User: The target is a bacterial protein containing a prokaryotic glutathione synthetase ATP-binding domain: MQPFLPRVLDEGEYSVIFFLGEYSHALLKTPKHGDFRVQEEHGGRITRVHATDALLDAARRALAPVAPVPLYARADFVRDDGAFLLMELELIEPALYFRMDESAPARFADALVAWMAEVSI

The starting minibinder is: GLEYTIRIRRSRDRRGRINYHIVIPLRQPDPDDPGVIRERHVNVDIDADRDLIIIRERYRRVQ

The predicted pose of the binder on its target:
């Protein structure tokens, strides 16, 4: 019996992080597929990547119908035959991967100020 | 518009976990009391390893 290997196991899963609708940072999560899949290797790698125009466009399209613009969002994708397939859009309690980009806290702070100005009346 | 600055301190605890402490002092005229400047301190604590964000606000009257 051979397992069905989804695309995420070959290339990995992309995550694109937004603060107040503006791109902040992106990562690629690549599982380390070994013989002992059962143990879930923590050798899976999370690396910071720069979102290509195609990935960013897909992520912006996924976020576009969300109103009001959320203070933070994460959109997760796998590549499928040259395009990006949305796997998840997390708006409530997403992991935002602040450890992956030292400039992200500043971007978040700027977004927070803008967000408070929008909801402040 | 709002006038603000952002002060960020990055620290590492004894277990190596990265934390950010962000202080944003905002100054604005008090809408209820012309001529009084209200200082609003927004504090953001980020546990970068757990992605936990805590936002606190404090108000001070600055005259």

Where do they meet?

Model: The binder lays a four-stranded sheet against a largely hydrophobic, helical surface of the target, running from Phe98 and Arg99 past Pro105, Phe108 and Ala109 to Val113 and Met116. Every structure and outcome here is computed, not measured. Each step makes swaps in the template, the best binder so far.

User: What happens with aspartate in place of Ile6 and phenylalanine in place of Ile46?

Model: The design scores below the template, with no reliable pose. Ile6 lay against the target's Ala109 and Asp110, where another acid may be repelled. Ile46 touched the target's Phe98, where a ring could be too bulky.

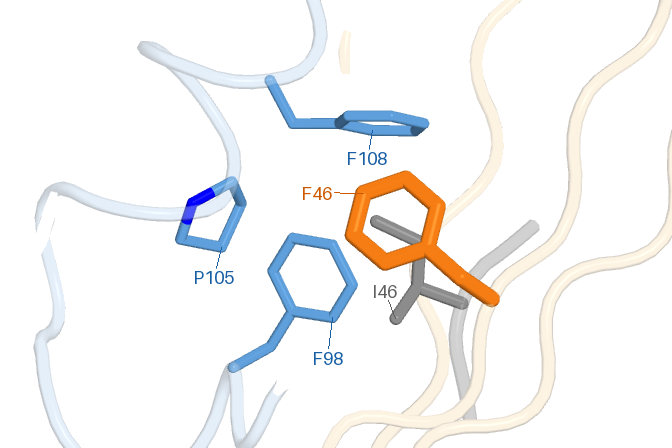
Phenylalanine in place of Ile46 near Phe98, Pro105 and Phe108, with the old side chain gray, the new orange and target residues blue. Only one of the repeated predictions is pictured each time, with dashes for its possible hydrogen bonds; a bond that most other predictions lack is treated as absent in the text.

User: Tyrosine in place of Asp45, valine in place of Ala48 and glutamate in place of Arg58?

Model: Predicted affinity decreases. Val48 still meets the target's Phe98 and Arg99, and the other two make no lasting contact. Farther off, the binder's Tyr4 and Leu26 lose contacts with the target's Asp110 and Val113, respectively, suggesting a shifted sheet.

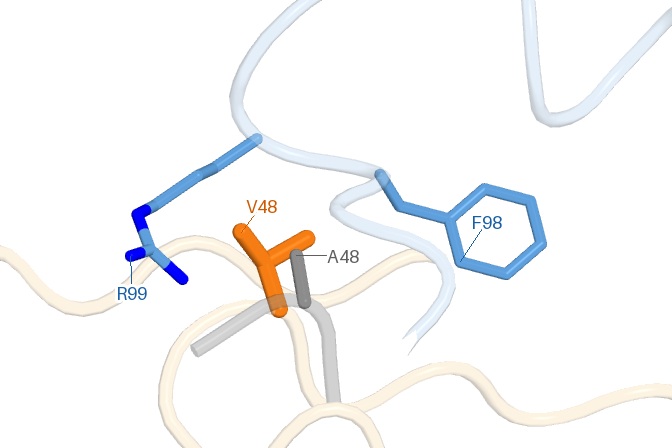
Valine in place of Ala48, beside the target's Phe98 and Arg99.

User: Valine in place of Ile8, proline in place of Ile22 and glycine in place of Asp49?

Model: A large predicted loss, and the pose becomes uncertain. Ile8 covered the target's Ala106, and Ile22 its Pro105 and Ala109. Proline lacks the backbone NH used in strand pairing, making it the likeliest cause.

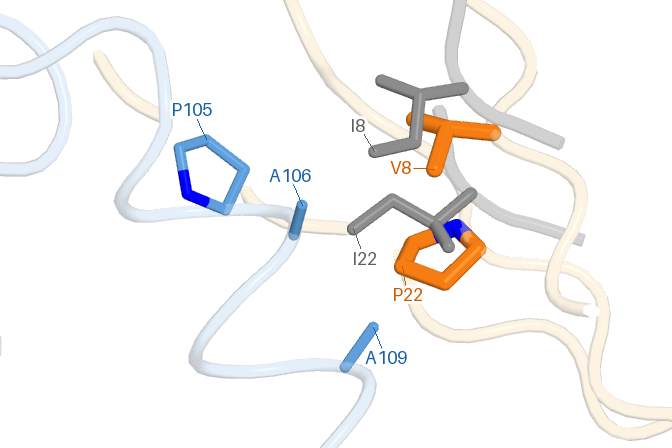
Proline in place of Ile22 and valine in place of Ile8, near the target's Pro105, Ala106 and Ala109.

User: Tyrosine in place of Ile6, aspartate in place of Ile22 and leucine in place of Ile53?

Model: This scores far below the template, without a dependable pose. Aspartate would bury a charge against the target's Pro105 and Ala109, and tyrosine may crowd that same alanine.

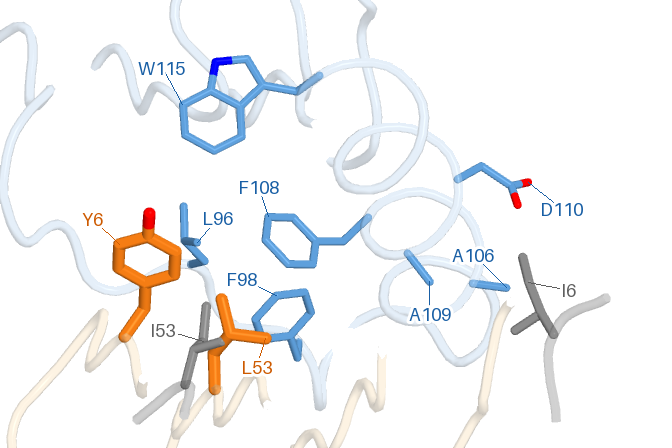
Leucine in place of Ile53 and tyrosine in place of Ile6, amid target residues including Phe98, Phe108, Ala109 and Asp110.

User: Leucine in place of Tyr20, alanine in place of Ile22 and serine in place of Ala48?

Model: Predicted affinity decreases sharply, and no convincing pose emerges. Tyr20 and Ile22 both covered the target's Pro105, so shrinking them together probably leaves it poorly packed.

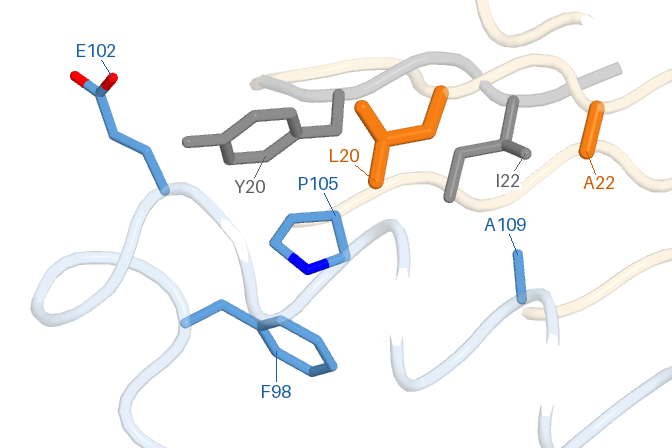
Leucine in place of Tyr20 and alanine in place of Ile22, laid onto the earlier pose near the target's Phe98, Pro105 and Ala109.

User: Leucine in place of Ile8, tyrosine in place of Val42 and methionine in place of Asp51?

Model: The predicted loss is large, with the pose unresolved. Asp51 hydrogen-bonded to the target's backbone at Tyr97 and Phe98, a role methionine fills poorly. Tyrosine may also be oversized where Val42 met the target's Met116.

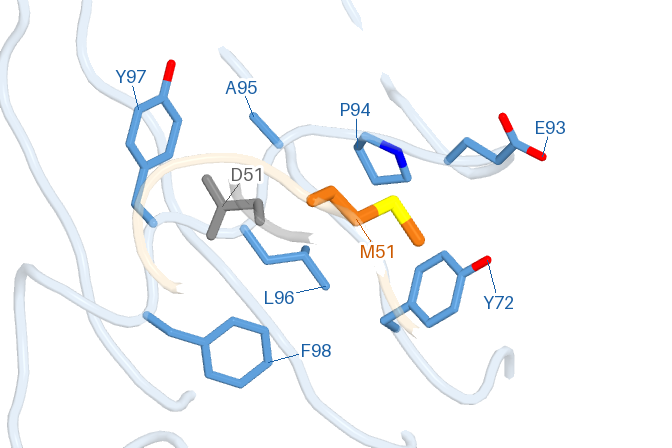
Methionine in place of Asp51, near the target's Ala95, Leu96, Tyr97 and Phe98.

User: Glutamine in place of Leu2, lysine in place of Arg10 and leucine in place of Val42?

Model: It scores below the template. Lys10 keeps the salt bridge to the target's Glu102, and Leu42 still meets its Met116. However, Gln2 gives up a faint touch on the target's Val113 and Ala117, and the binder's Leu26 leaves that valine, so thinner hydrophobic cover may be responsible.

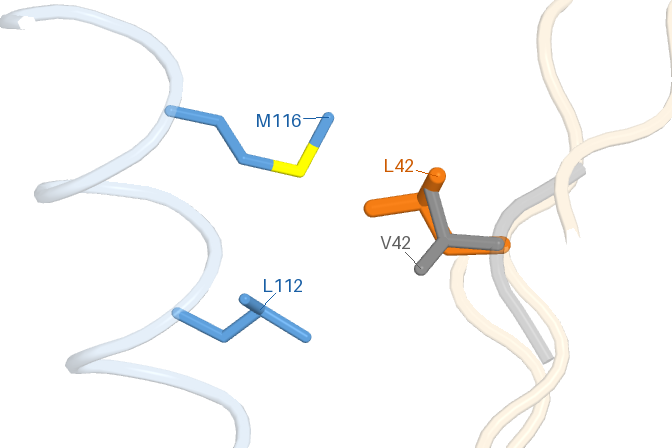
Leucine in place of Val42, beside the target's Leu112 and Met116.

User: Methionine in place of Leu2, isoleucine in place of Leu26 and glutamine in place of Ile54?

Model: A predicted gain, and this becomes the template. Flexible Met2 rests on the target's Ala117, which leucine only grazed. Ile26 trades the target's Val113 for a brush with Met116, while position 54 stays off the interface. Methionine's reach may help, but it isn't tested alone.

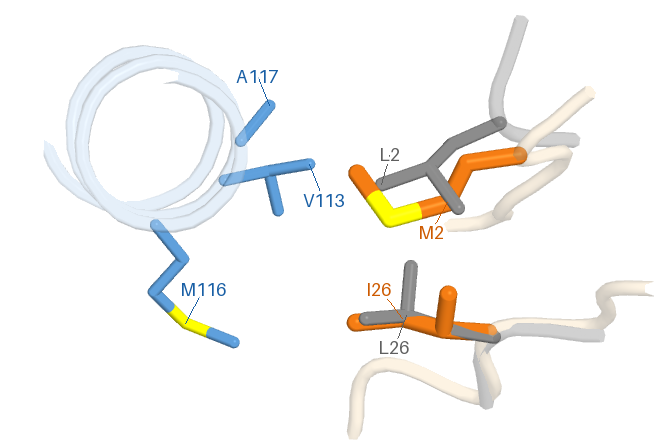
Methionine in place of Leu2 and isoleucine in place of Leu26, near the target's Val113, Met116 and Ala117.

User: What about just leucine in place of Ile53?

Model: Predicted affinity increases, so the swap is kept. The side chain retains the target's Phe108 and exchanges Phe98 for Tyr72. Leucine's branching apparently fits these rings better, although some contacts elsewhere disappear. Its earlier poor showing probably came from the accompanying swaps.

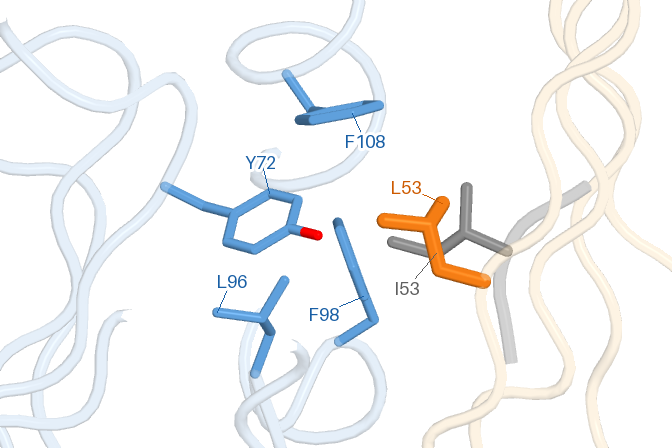
Leucine in place of Ile53, among the target's Tyr72, Leu96, Phe98 and Phe108.

User: Histidine in place of Tyr4, leucine in place of Ala48 and arginine in place of Glu57?

Model: The result scores far below the template, with no trustworthy pose. Tyr4 lay on the target's Val113, and Ala48 against its Phe98 and Arg99. Leucine may crowd the latter pair, though these swaps can't be separated here.

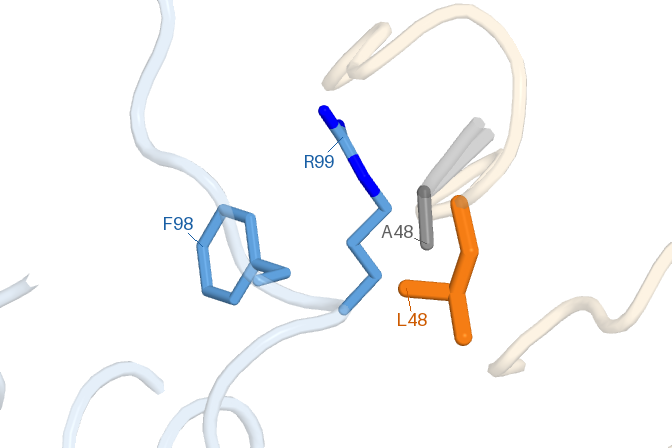
Leucine in place of Ala48, next to the target's Phe98 and Arg99.

User: Leucine in place of Ile8 and methionine in place of Ile46?

Model: Predicted affinity decreases steeply. Leu8 moves from the target's Ala106 to Pro105, and Met46 reaches Phe108 as well as Phe98. Meanwhile, the binder's Asp51 loses a hydrogen bond to the target's Tyr97 backbone and a salt bridge to Arg99. Extra packing seemingly cannot replace that polar anchor.

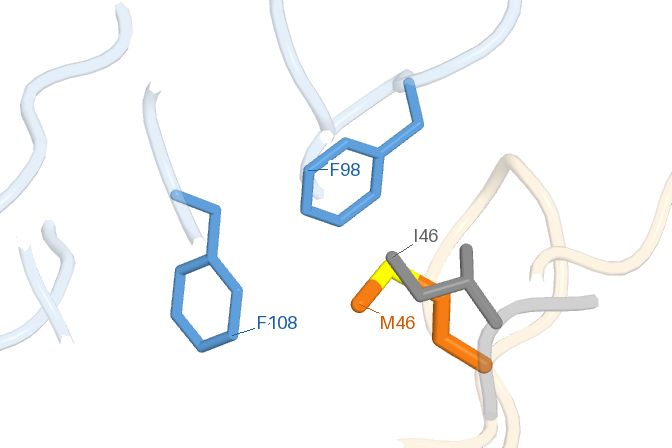
Methionine in place of Ile46, near the target's Phe98 and Phe108.

User: Asparagine in place of Pro25, arginine in place of Asp32 and threonine in place of Ile37?

Model: This scores above the template and replaces it. None of the old residues held the target, and of the new ones only Arg32 skims its Ile121. Yet the binder's Ile24 gains the target's Leu112, and the binder's Arg40 now lies on and hydrogen-bonds to Met116. Removing a strand proline may let the sheet settle.

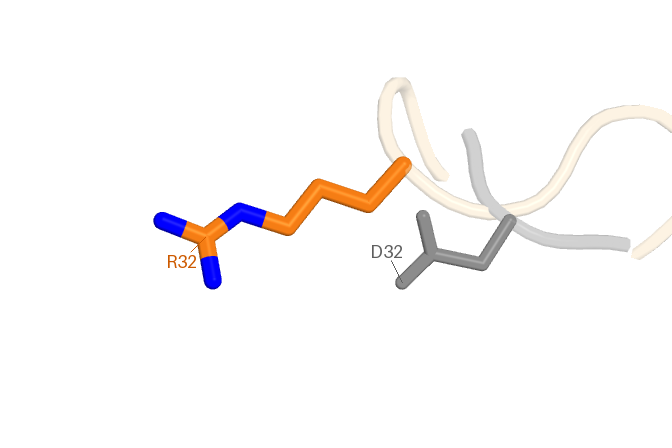
Arginine in place of Asp32, with the old binder laid onto the new pose and no target residue close enough to draw.

User: Histidine in place of Tyr4 and alanine in place of Tyr20?

Model: That gives a predicted loss. Both keep their target partners, Val113 and Pro105 respectively, but alanine offers much less surface. The binder's Arg10 also trades its salt bridge with the target's Glu102 for a backbone hydrogen bond.

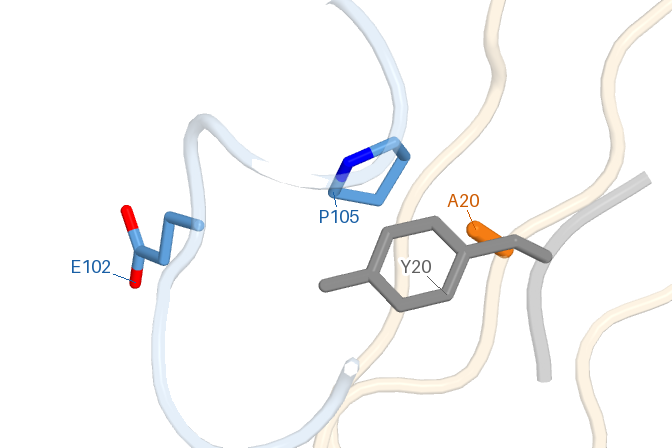
Alanine in place of Tyr20, near the target's Glu102 and Pro105.

User: Phenylalanine in place of Tyr20, isoleucine in place of Pro31 and arginine in place of Ile46?

Model: It scores far below the template and has no clear pose. Pro31 had rested on the target's Ile121, but arginine is my main suspect: it puts a charge on the target's Phe98, close to the like-charged Arg99.

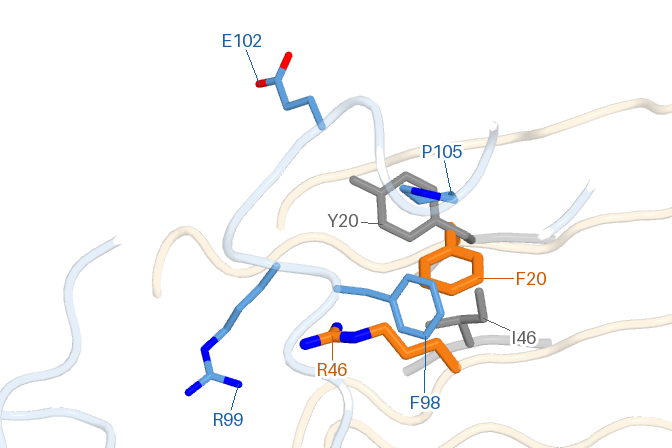
Phenylalanine in place of Tyr20 and arginine in place of Ile46, near the target's Phe98, Arg99, Glu102 and Pro105.

User: And leucine in place of Ala48 alone?

Model: Predicted affinity decreases. Leucine keeps the target's Phe98 and Arg99, but the binder's Asp51 and Arg10 lose their salt bridges to the target's Arg99 and Glu102. The added bulk probably displaces this end of the binder.

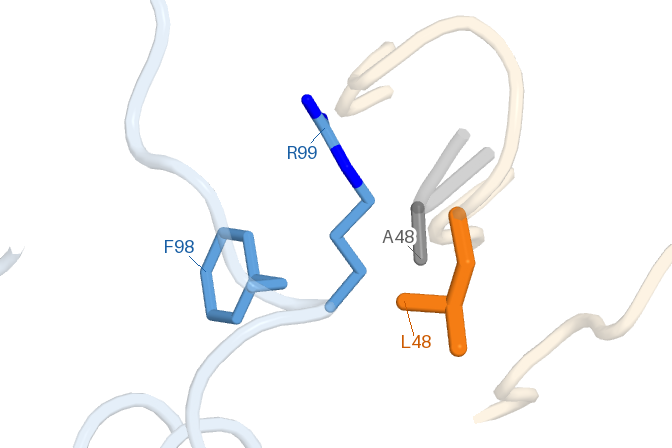
Leucine in place of Ala48, with the target's Phe98 and Arg99.

User: Leucine in place of Ile24, leucine in place of Arg40 and isoleucine in place of Leu53?

Model: It scores about level, so the template stays. Leu24 keeps the target's Leu112 and Val113, Leu40 meets its Met116 without the hydrogen bond, and Ile53 leaves its Tyr72 and Phe108 for Phe98. Gains and losses may cancel.

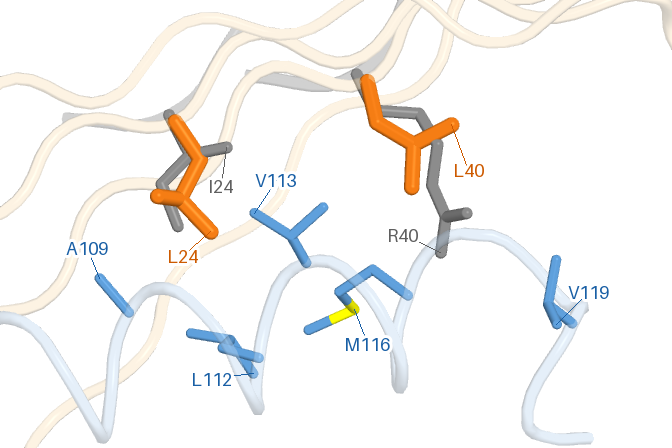
Leucine in place of both Ile24 and Arg40, near the target's Leu112, Val113 and Met116.

User: Histidine in place of Tyr4, leucine in place of Tyr20 and arginine in place of Glu57?

Model: The outcome is a predicted loss. His4 holds the target's Val113, Leu20 adds Phe98 to Pro105, and Arg57 grazes Trp115 instead of Met116. As with alanine at position 20, the binder's Arg10 loses its salt bridge, so tyrosine may help organize that corner.

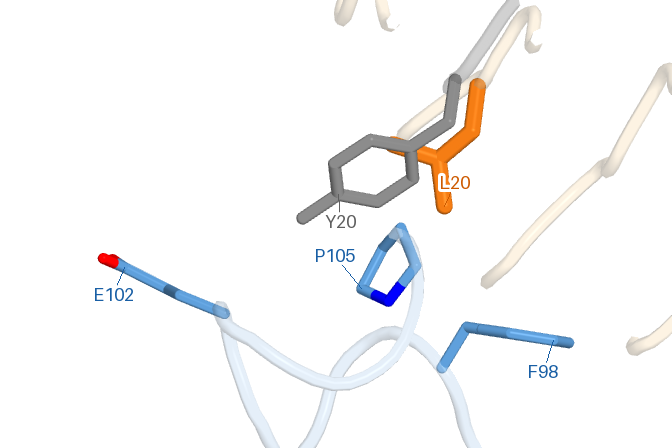
Leucine in place of Tyr20, near the target's Phe98, Glu102 and Pro105.

User: Histidine in place of Tyr4 and leucine in place of Glu39?

Model: Predicted affinity increases, and both swaps are kept. His4 meets the target's Val113 as tyrosine did, and position 39 stays off the interface. The binder's Ile55 gains the target's Leu112, while Arg40 loses its hydrogen bond. These contacts don't clearly explain the gain.

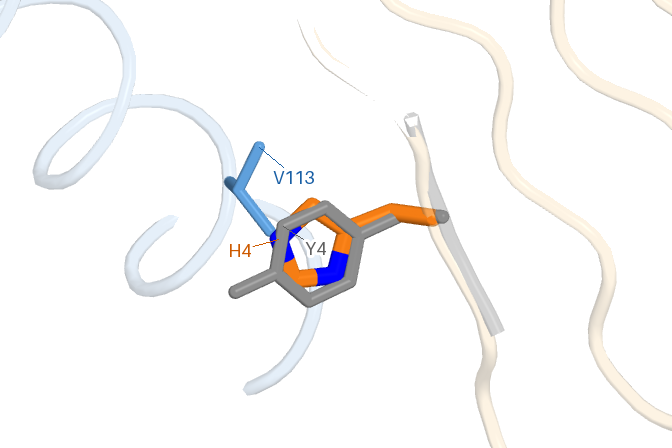
Histidine in place of Tyr4, beside the target's Val113.

User: Which design is best overall?

Model: That last one, which scores far above the start and has a confidently predicted interface: GMEHTIRIRRSRDRRGRINYHIVINIRQPDPRDPGVTRLRHVNVDIDADRDLLQIRERYRRVQ

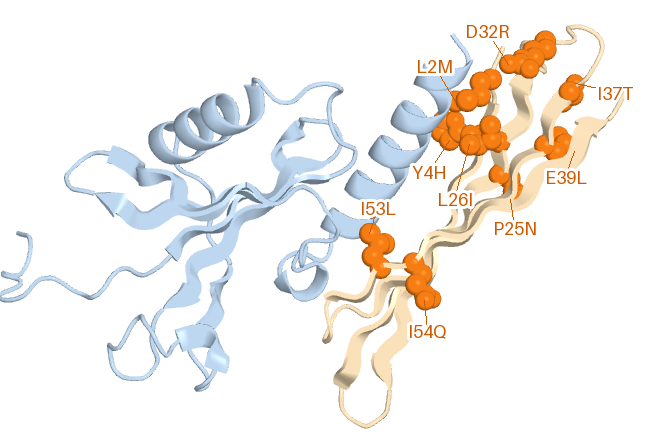
The final complex, with the target pale blue, the binder pale orange and side chains differing from the start as orange spheres.

User: So what does this target want from a binder?

Model: The predictions favor a sheet with a closely fitted hydrophobic face. The binder's Ile6, Ile8, Ile22 and Ile24 cover the target's helix from Pro105 to Val113, while Val42, Val44, Ile46 and Ile55 meet its Met116, Phe108, Phe98 and Leu112. Leucine at binder position 53, against the target's Tyr72 and Phe108, is the only predicted gain traced to one swap.

Around that core, they favor the binder's Tyr20 on the target's Pro105, Met2 on Ala117, a small Ala48 beside Phe98, and Asp51 anchored to Arg99 and the Tyr97 backbone. Though mostly from combined swaps, the pattern argues against proline in the strands, charges at binder positions 6, 22 and 46, shrinking positions 20 and 22, and added bulk at 48.